# Editing a minibinder against a YbgC/FadM thioesterase

Target, a YbgC/FadM family acyl-CoA thioesterase from Alphaproteobacteria: MVYHANYLRFMERGRTNHLRLMGAEQHALFAVAQAETPGFAFVVRSMQIDFLKPARMDDVLDVVTWPVAVKGASITLAQEVRRGGDVLVKAEVRVAFISEGRAQPIPKSLRQLMKADMI

Starting binder, a 93-residue minibinder: SRKARAVRRLEALARGRTFKSIDAAKAFADENDLVWVQANGGGLAIGLPGADFEELANAPPVDPNAKEYELEPVYFTDADGEPDVIFVLVNKQ

Modelled complex:
């Protein structure tokens, strides 16, 4: 039996935190996006996960998240769960932009914000 | 409830469904506004938007060279106490 931490839960929290940090760093651009699409959300559509190394109960884990592709109504995010310098999990997560309960084109302000954070 | 209706729709879509490839299962999920999650080694699960996929970590690996695949339900209770399901891809026998 391989040890499985709650990587998916950690990664979800990382995606939420990534959005919050972008909003803090580029407040004006984020505010425009919120005004254009009130109550927008990103919803996971698919995920590809590589479980590279097991975690232990007492490990301190970091989740690193960055965009790797921005499309019309979706964004692909890369995520890593790390223990110090060790990468334990790698993932590519495709999220859809949702506003008013359905997928919609990502507004230009939000595309600019995501592209500024791309590697 | 709205969640119960969504679960019944997913069950109806997935019941008896088979696929000739892992990619066909992904396409099925995409076409029906479902979510797919794949682990390395070929494990794949399909569920509703917002579903908890933690049980995929315990799913047996799927043979990438199998001739046919089918979906097996894994039932659980969501964070709101409502019944939910994900469908894990398995080799058809």
């Amino acid at each position: 039996m391989v040890y499985h931490a709650n990587y998916l839960r950690f990664m979800e929290r990382g995606r939420t935190n990534h959005l919050r940090l972008m909003g803090a760093e580029q407040h004006a651009l984020f505010a425009v996006a919120q005004a254009e699409t009130p109550g927008f959300a990103f919803v996971v559509r698919s995920m590809q996960i590589d479980f590279l190394k097991p975690a232990r109960m007492d490990d301190v884990l970091d989740v690193v998240t960055w965009p790797v592709a921005v499309k019309g109504a979706s964004i692909t995010l890369a995520q890593e769960v790390r223990r110090g310098g060790d990468v334990l999990v790698k993932a590519e997560v495709r999220v859809a932009f949702i506003s008013e309960g359905r997928a919609q084109p990502i507004p230009k302000s939000l595309r600019q914000l995501m592209k500024a954070d791309m590697i | 409830s709205r969640k119960a209706r969504a679960v019944r729709r997913l069950e109806a879509l997935a019941r008896g469904r088979t696929f000739k490839s892992i990619d066909a299962a992904k396409a099925f999920a995409d076409e029906n506004d479902l979510v797919w999650v794949q682990a390395n080694g070929g494990g794949l699960a399909i569920g509703l938007p917002g579903a908890d996929f933690e049980e995929l970590a315990n799913a047996p690996p799927v043979d990438p060279n199998a001739k046919e695949y089918e979906l097996e339900p894994v039932y659980f209770t969501d964070a709101d106490g409502e019944p939910d399901v994900i469908f894990v891809l398995v080799n058809k026998q």

The site includes a target strand running from Val43 to Phe51, a neighbouring strand residue, Arg94, and a helix near the N-terminus. All structures and binding outcomes here are predictions, with no experiment behind them. Each mutant is made from, and compared with, the best design so far, called the incumbent. Edits always refer to the binder.

## The strand and its flanks

Problem. What does p.Val37Ala do in the binder's first strand?

Solution. It is predicted to be neutral. Val37 rests against target Met47, whereas alanine only grazes target Met47 and Ile49. Small gains and losses elsewhere accompany the edit, and valine stays.

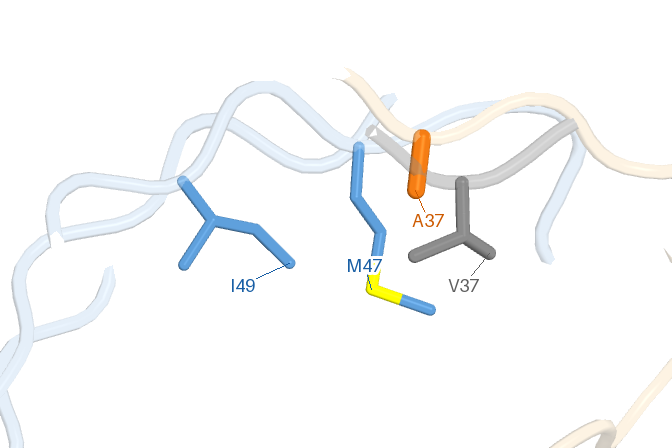
p.Val37Ala beside target Met47 and Ile49, with the old side chain gray, the new one orange and target residues blue. The close-ups each come from a single predicted structure, whose polar contacts are dashed; a bond that most other predictions lack is treated as absent in the text.

Problem. How does the loop edit p.Pro49Leu fare?

Solution. Predicted affinity rises, and this mutant becomes the incumbent. Proline hardly reaches target Val43 and Arg45, while leucine settles against Val43. The longer nonpolar side chain probably covers more hydrophobic surface.

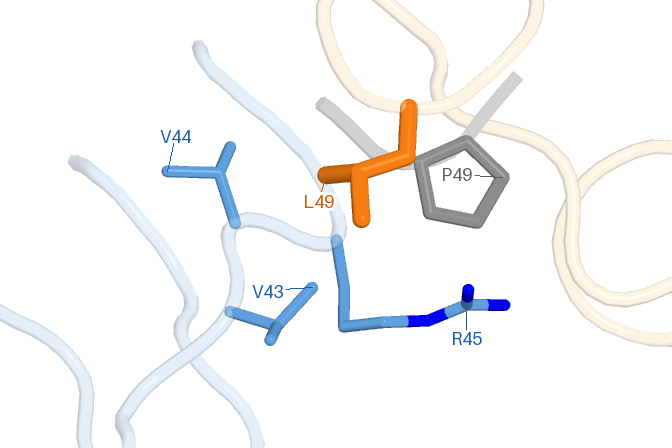
p.Pro49Leu with target Val43, Val44 and Arg45.

Problem. What follows from p.Asp30Pro in the second helix?

Solution. Predicted affinity falls sharply. Asp30 forms a salt bridge with target Arg94, but the mutant cannot be placed reliably. Proline removes the charge and may also distort the helix, since it lacks an amide hydrogen.

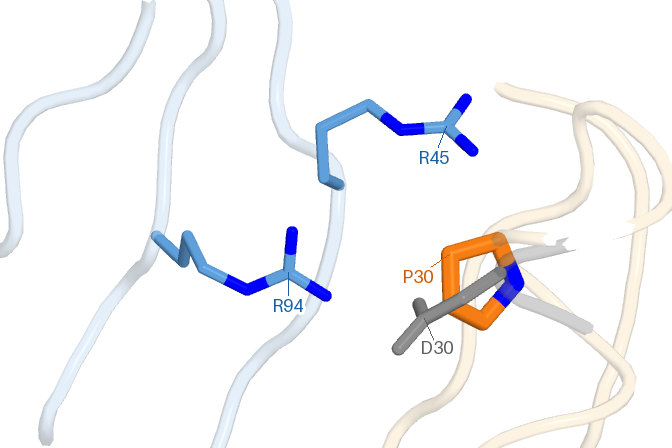
p.Asp30Pro, overlaid on the incumbent's pose, with target Arg45 and Arg94.

Problem. What about p.Val37Ile?

Solution. The prediction is essentially level, so valine remains. Isoleucine keeps the contact with target Met47 and adds target Ile49. With alanine also tolerated, modest size changes seem to matter little here.

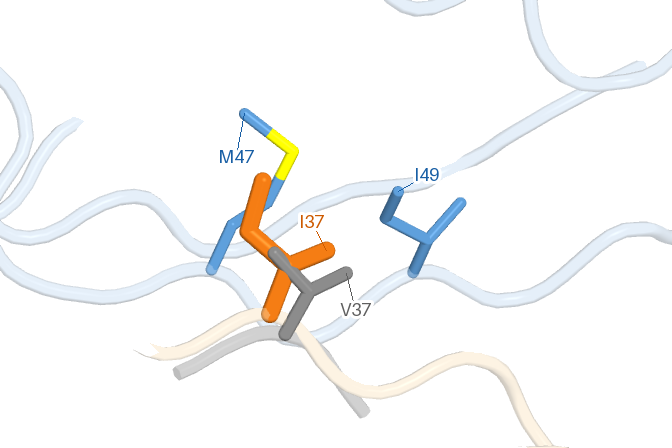
p.Val37Ile with target Met47 and Ile49.

Problem. How does p.Leu34Ser/p.Leu49Lys, in two loops, compare?

Solution. It comes out far behind in the prediction. In the incumbent, Leu34 hydrogen-bonds to target Arg45 through the backbone and Leu49 touches target Val43. The mutant has no dependable pose, and this pair alone cannot show which edit is responsible.

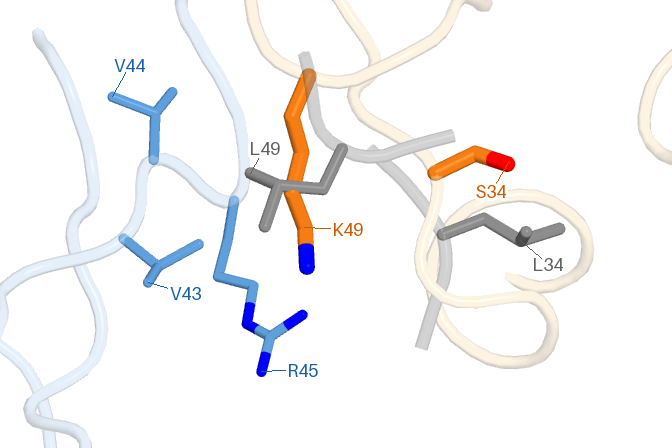
p.Leu34Ser/p.Leu49Lys with target Val43, Val44 and Arg45.

Problem. What does p.Leu34Arg do?

Solution. It is predicted to be strongly deleterious, again leaving the binding arrangement uncertain. Leucine's backbone bond to target Arg45 needs no particular side chain, so the contacts do not explain this. Leu34 may instead support the binder's own fold just before the strand.

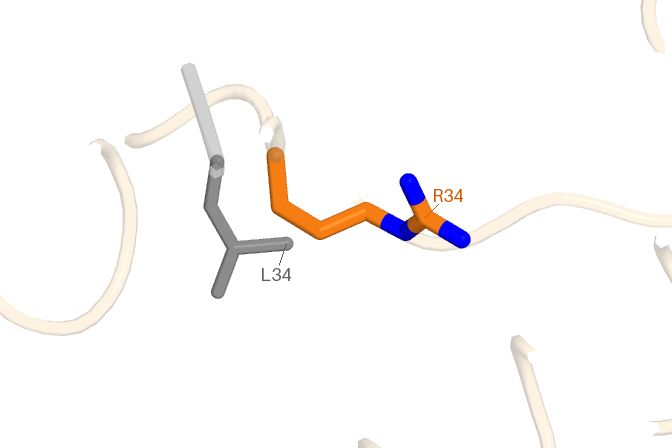
p.Leu34Arg overlaid on the incumbent's pose, with no target residue near enough to draw.

Problem. How does the strand respond to p.Trp36Tyr?

Solution. Predicted affinity falls. Tyrosine keeps tryptophan's contact with target Ser46 and backbone pairing with target Met47, even adding a backbone bond to target Arg45. Binder Ala39, however, loses touch with target Phe51. The larger ring may seat the strand better.

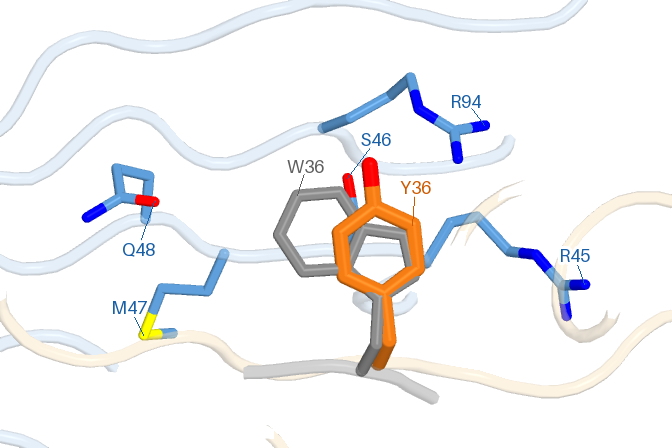
p.Trp36Tyr with target Arg45, Ser46, Met47, Gln48 and Arg94.

Problem. What happens with p.Leu49Lys alone?

Solution. This mutant comes out behind in the prediction. Lysine still lies against target Val43 but brings a positive charge close to target Arg45, suggesting repulsion. Contacts shift elsewhere, and a new salt bridge between binder Asp52 and target Arg9 does not compensate. The loss is smaller than with p.Leu34Ser included, implying that serine also does harm.

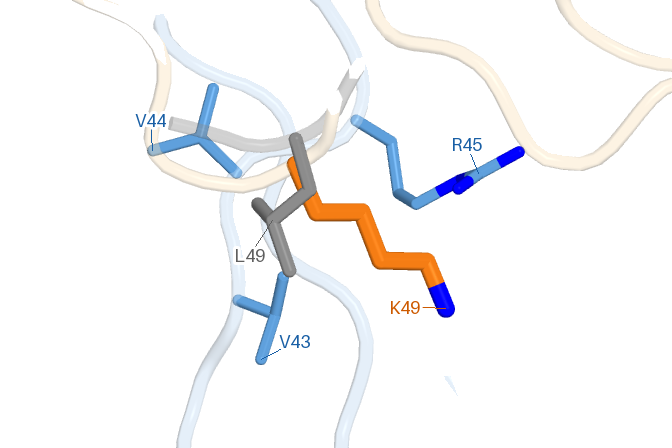
p.Leu49Lys with target Val43, Val44 and Arg45.

## The helix-facing loop and the strand region

Problem. What is the effect of the loop edit p.Glu54Asp?

Solution. Predicted affinity hardly moves, and glutamate is retained. Both acidic residues touch target Ala5. Binder Ala57 slips away from target His4, with no evident cost.

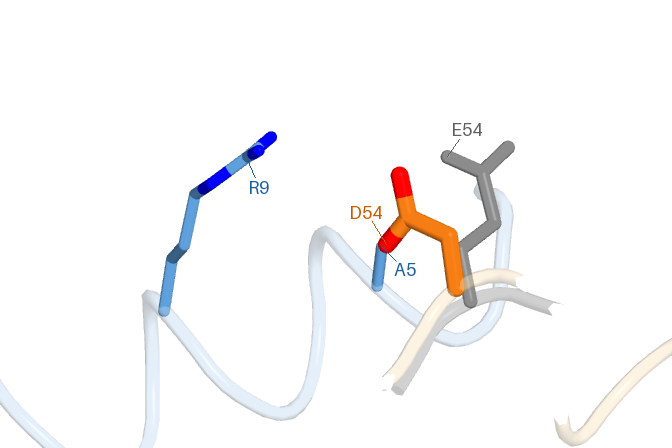
p.Glu54Asp with target Ala5 and Arg9.

Problem. How does p.Leu34Ile/p.Val35Leu fare at the start of the strand?

Solution. It falls far behind in the prediction, with no trustworthy placement. The incumbent's Val35 lies against target Val44 and Arg45, next to the Leu34 backbone bond. Both edits preserve hydrophobicity, so shape may be the difficulty, though neither can be singled out.

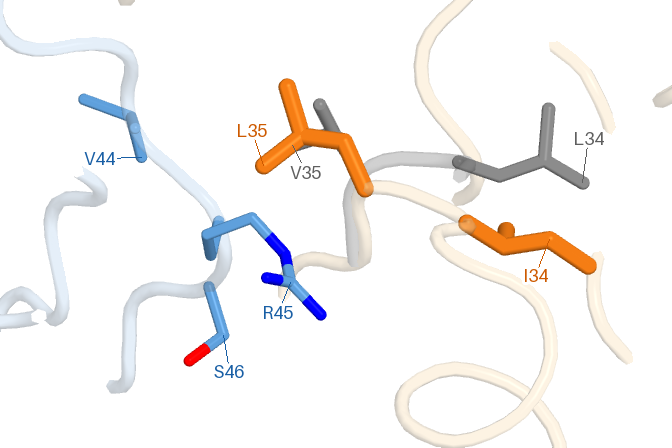
p.Leu34Ile/p.Val35Leu with target Val44, Arg45 and Ser46.

Problem. What does p.Asp30Trp do?

Solution. It is predicted to be deleterious. Tryptophan leans on target Arg45 and Arg94 and makes a backbone hydrogen bond to Arg45, but the salt bridge to Arg94 is gone. Charge pairing seems more valuable here than added bulk.

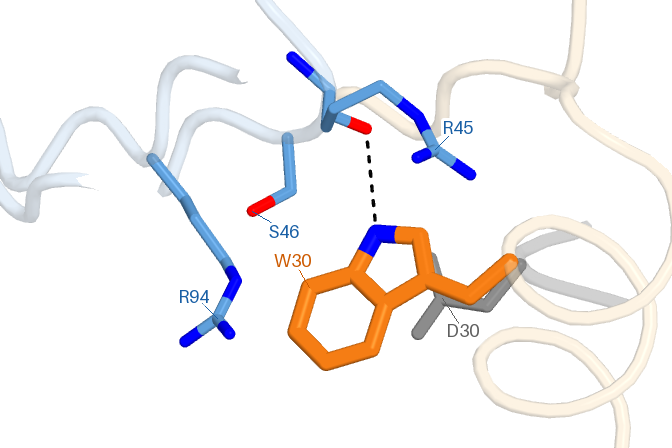
p.Asp30Trp with target Arg45, Ser46 and Arg94.

Problem. What about p.Gln38Glu in the strand?

Solution. Predicted affinity drops. Both residues pair through the backbone with target Met47 and Ile49 and touch target Gln48, so the contacts offer no explanation. A charged group may be less comfortable here than a neutral amide.

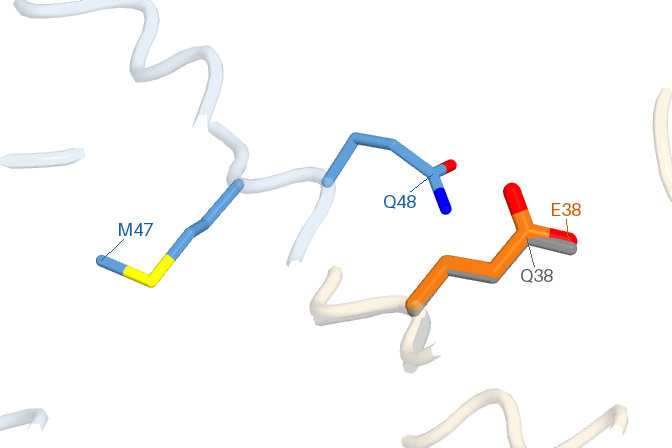
p.Gln38Glu with target Met47 and Gln48.

Problem. How does p.Asp30Met/p.Gln38Arg compare?

Solution. The pair is predicted to be strongly deleterious. Methionine gives up the salt bridge and only brushes target Arg45 and Arg94, while arginine preserves glutamine's contacts. Losing Asp30 is a plausible cause, but the new charge at binder position 38 may contribute too.

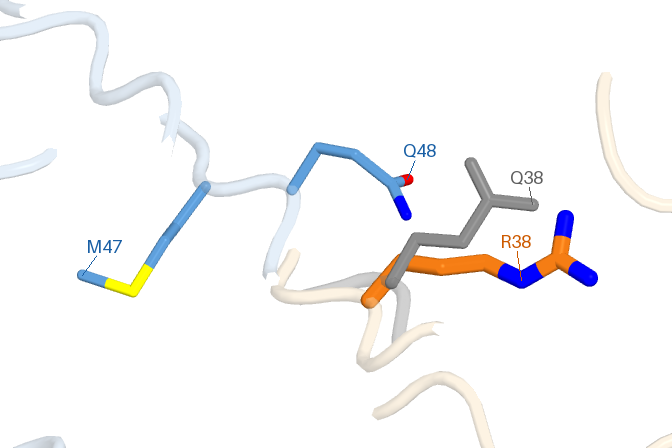
p.Gln38Arg with target Met47 and Gln48.

Problem. What follows from p.Ala14Leu/p.Val35Ala, in the first helix and the strand?

Solution. The mutant comes out ahead in the prediction and becomes the incumbent. Neither residue at binder position 14 contacts the target consistently. Ala35 keeps target Arg45 but releases target Val44, and binder Leu49 shifts from target Val43 to Arg45. A closer strand fit or a better-packed binder could be responsible; the two edits are not tested separately.

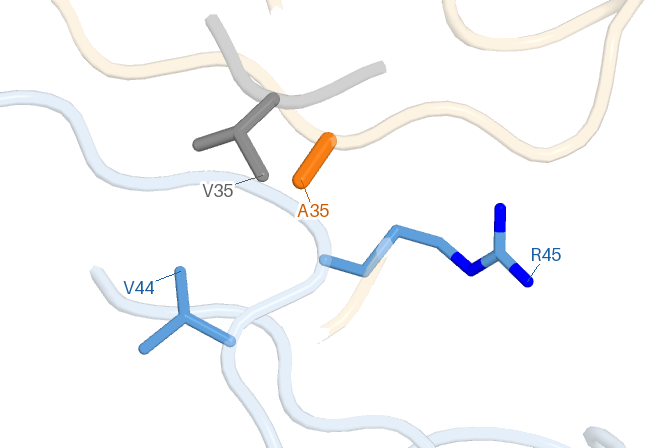
p.Val35Ala with target Val44 and Arg45.

Problem. What does p.Ala39Thr do in the strand?

Solution. It is predicted to be neutral, so alanine stays. Both residues sit against target Phe51, which apparently leaves room for threonine without rewarding it.

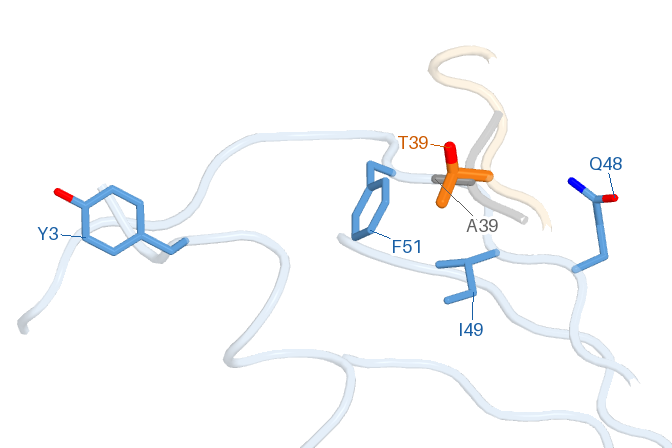
p.Ala39Thr with target Tyr3, Gln48, Ile49 and Phe51.

## The surrounding loops and second helix

Problem. How does the loop edit p.Asp33Gln fare?

Solution. Predicted affinity holds steady, and aspartate is kept. In this incumbent Asp33 forms a salt bridge with target Arg45, which glutamine scarcely touches. That bridge appears dispensable.

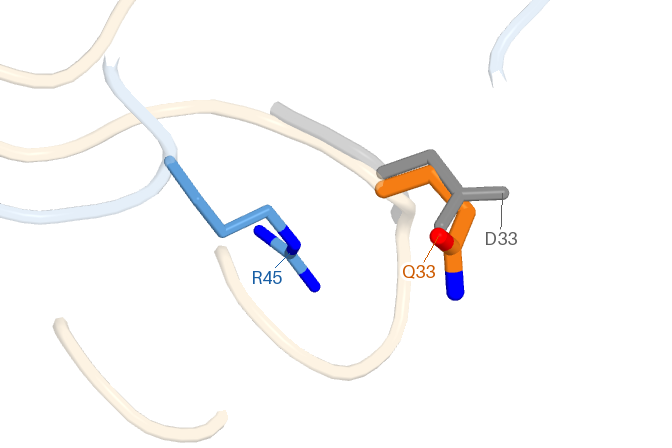
p.Asp33Gln with target Arg45.

Problem. What is the effect of p.Lys26Pro/p.Glu54Thr, in the second helix and a loop?

Solution. The prediction is about even, and neither edit is adopted. Proline loses lysine's faint contact with target Gln48. Thr54 touches target Arg9 but gives up glutamate's salt bridge to it and contact with target Ala5. New contacts, from binder Trp36 to target Gln48 and binder Asn40 to target Asp50, may offset these losses.

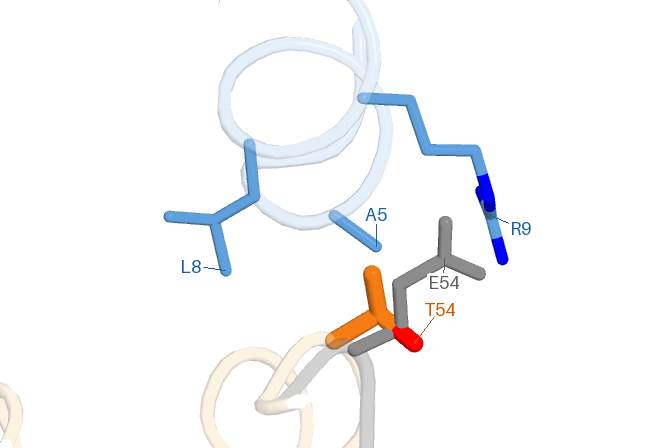
p.Glu54Thr with target Ala5, Leu8 and Arg9.

Problem. How does p.Asp33Ser/p.Leu49Ile compare?

Solution. It comes out behind in the prediction. Serine loses the salt bridge to target Arg45, while isoleucine keeps leucine's contact with Arg45 and adds target Val43. Because glutamine is tolerated at binder position 33, the lost bridge alone is an unlikely cause. Either serine itself or isoleucine's branching could be at fault.

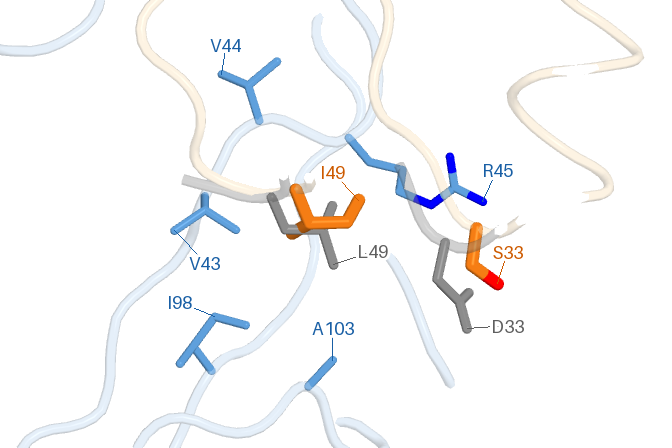
p.Asp33Ser/p.Leu49Ile with target Val43, Val44, Arg45, Ile98 and Ala103.

Problem. What does the loop edit p.Ala59Leu do?

Solution. It is predicted to be beneficial and is adopted. Ala59 has no lasting contact, whereas Leu59 makes a backbone hydrogen bond to target His4. Binder Ala57 gains backbone pairing with target His4 and Ala5, and binder Val37 reaches target Ile49, although binder Glu54 loses its salt bridge to target Arg9. Leucine probably helps the loop settle against the start of the target helix.

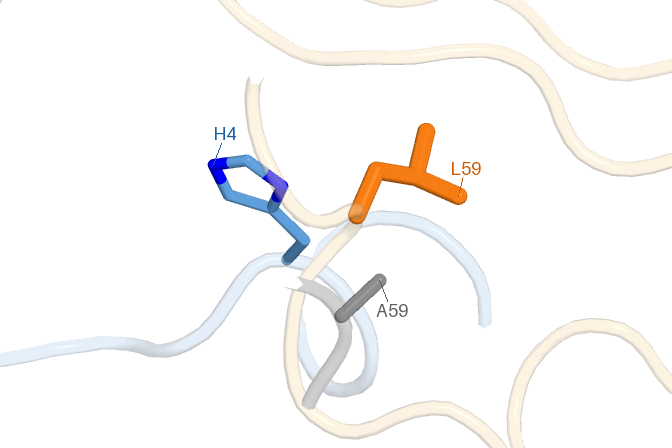
p.Ala59Leu with target His4, the Ala59 binder overlaid on the mutant's pose.

## The whole interface

The best design carries p.Ala14Leu/p.Val35Ala/p.Pro49Leu/p.Ala59Leu. It comes out far ahead of the start in the prediction, with a confidently modelled interface.

Final binder: SRKARAVRRLEALLRGRTFKSIDAAKAFADENDLAWVQANGGGLAIGLLGADFEELANLPPVDPNAKEYELEPVYFTDADGEPDVIFVLVNKQ

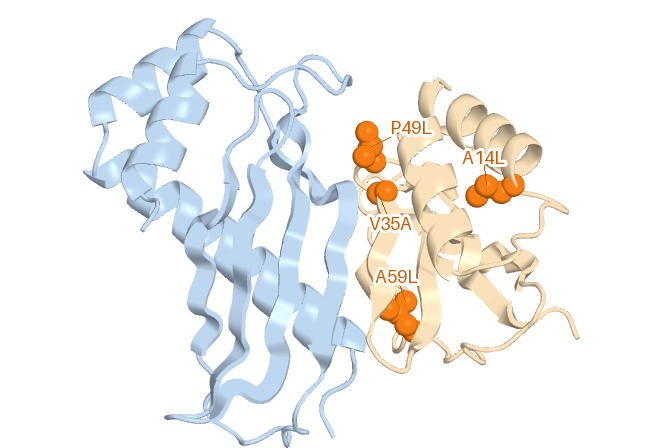
The final complex, with the target pale blue, the binder pale orange and side chains that differ from the start as orange spheres.

The predictions favor a binder that pairs its backbone with the target strand, through Trp36, Gln38 and Asn40 against target Arg45, Met47 and Ile49. Along this stretch they prefer tryptophan to tyrosine at binder position 36 and neutral glutamine at 38. Position 37 accepts alanine, valine or isoleucine, and 39 accepts alanine or threonine. Alanine at 35 is favored in company with Leu14.

Around the strand, the predictions favor aspartate at binder position 30 to meet target Arg94, and leucine at 34 and 49. At the target helix they favor Leu59, with binder residues 57 to 59 hydrogen-bonding to target His4 and Ala5. The salt bridges from binder positions 33 and 54 appear optional.

The changes to avoid, on these predictions, are removing the acid at binder position 30, replacing Leu34, introducing a charge at 38, and placing a positive side chain at 49 beside target Arg45.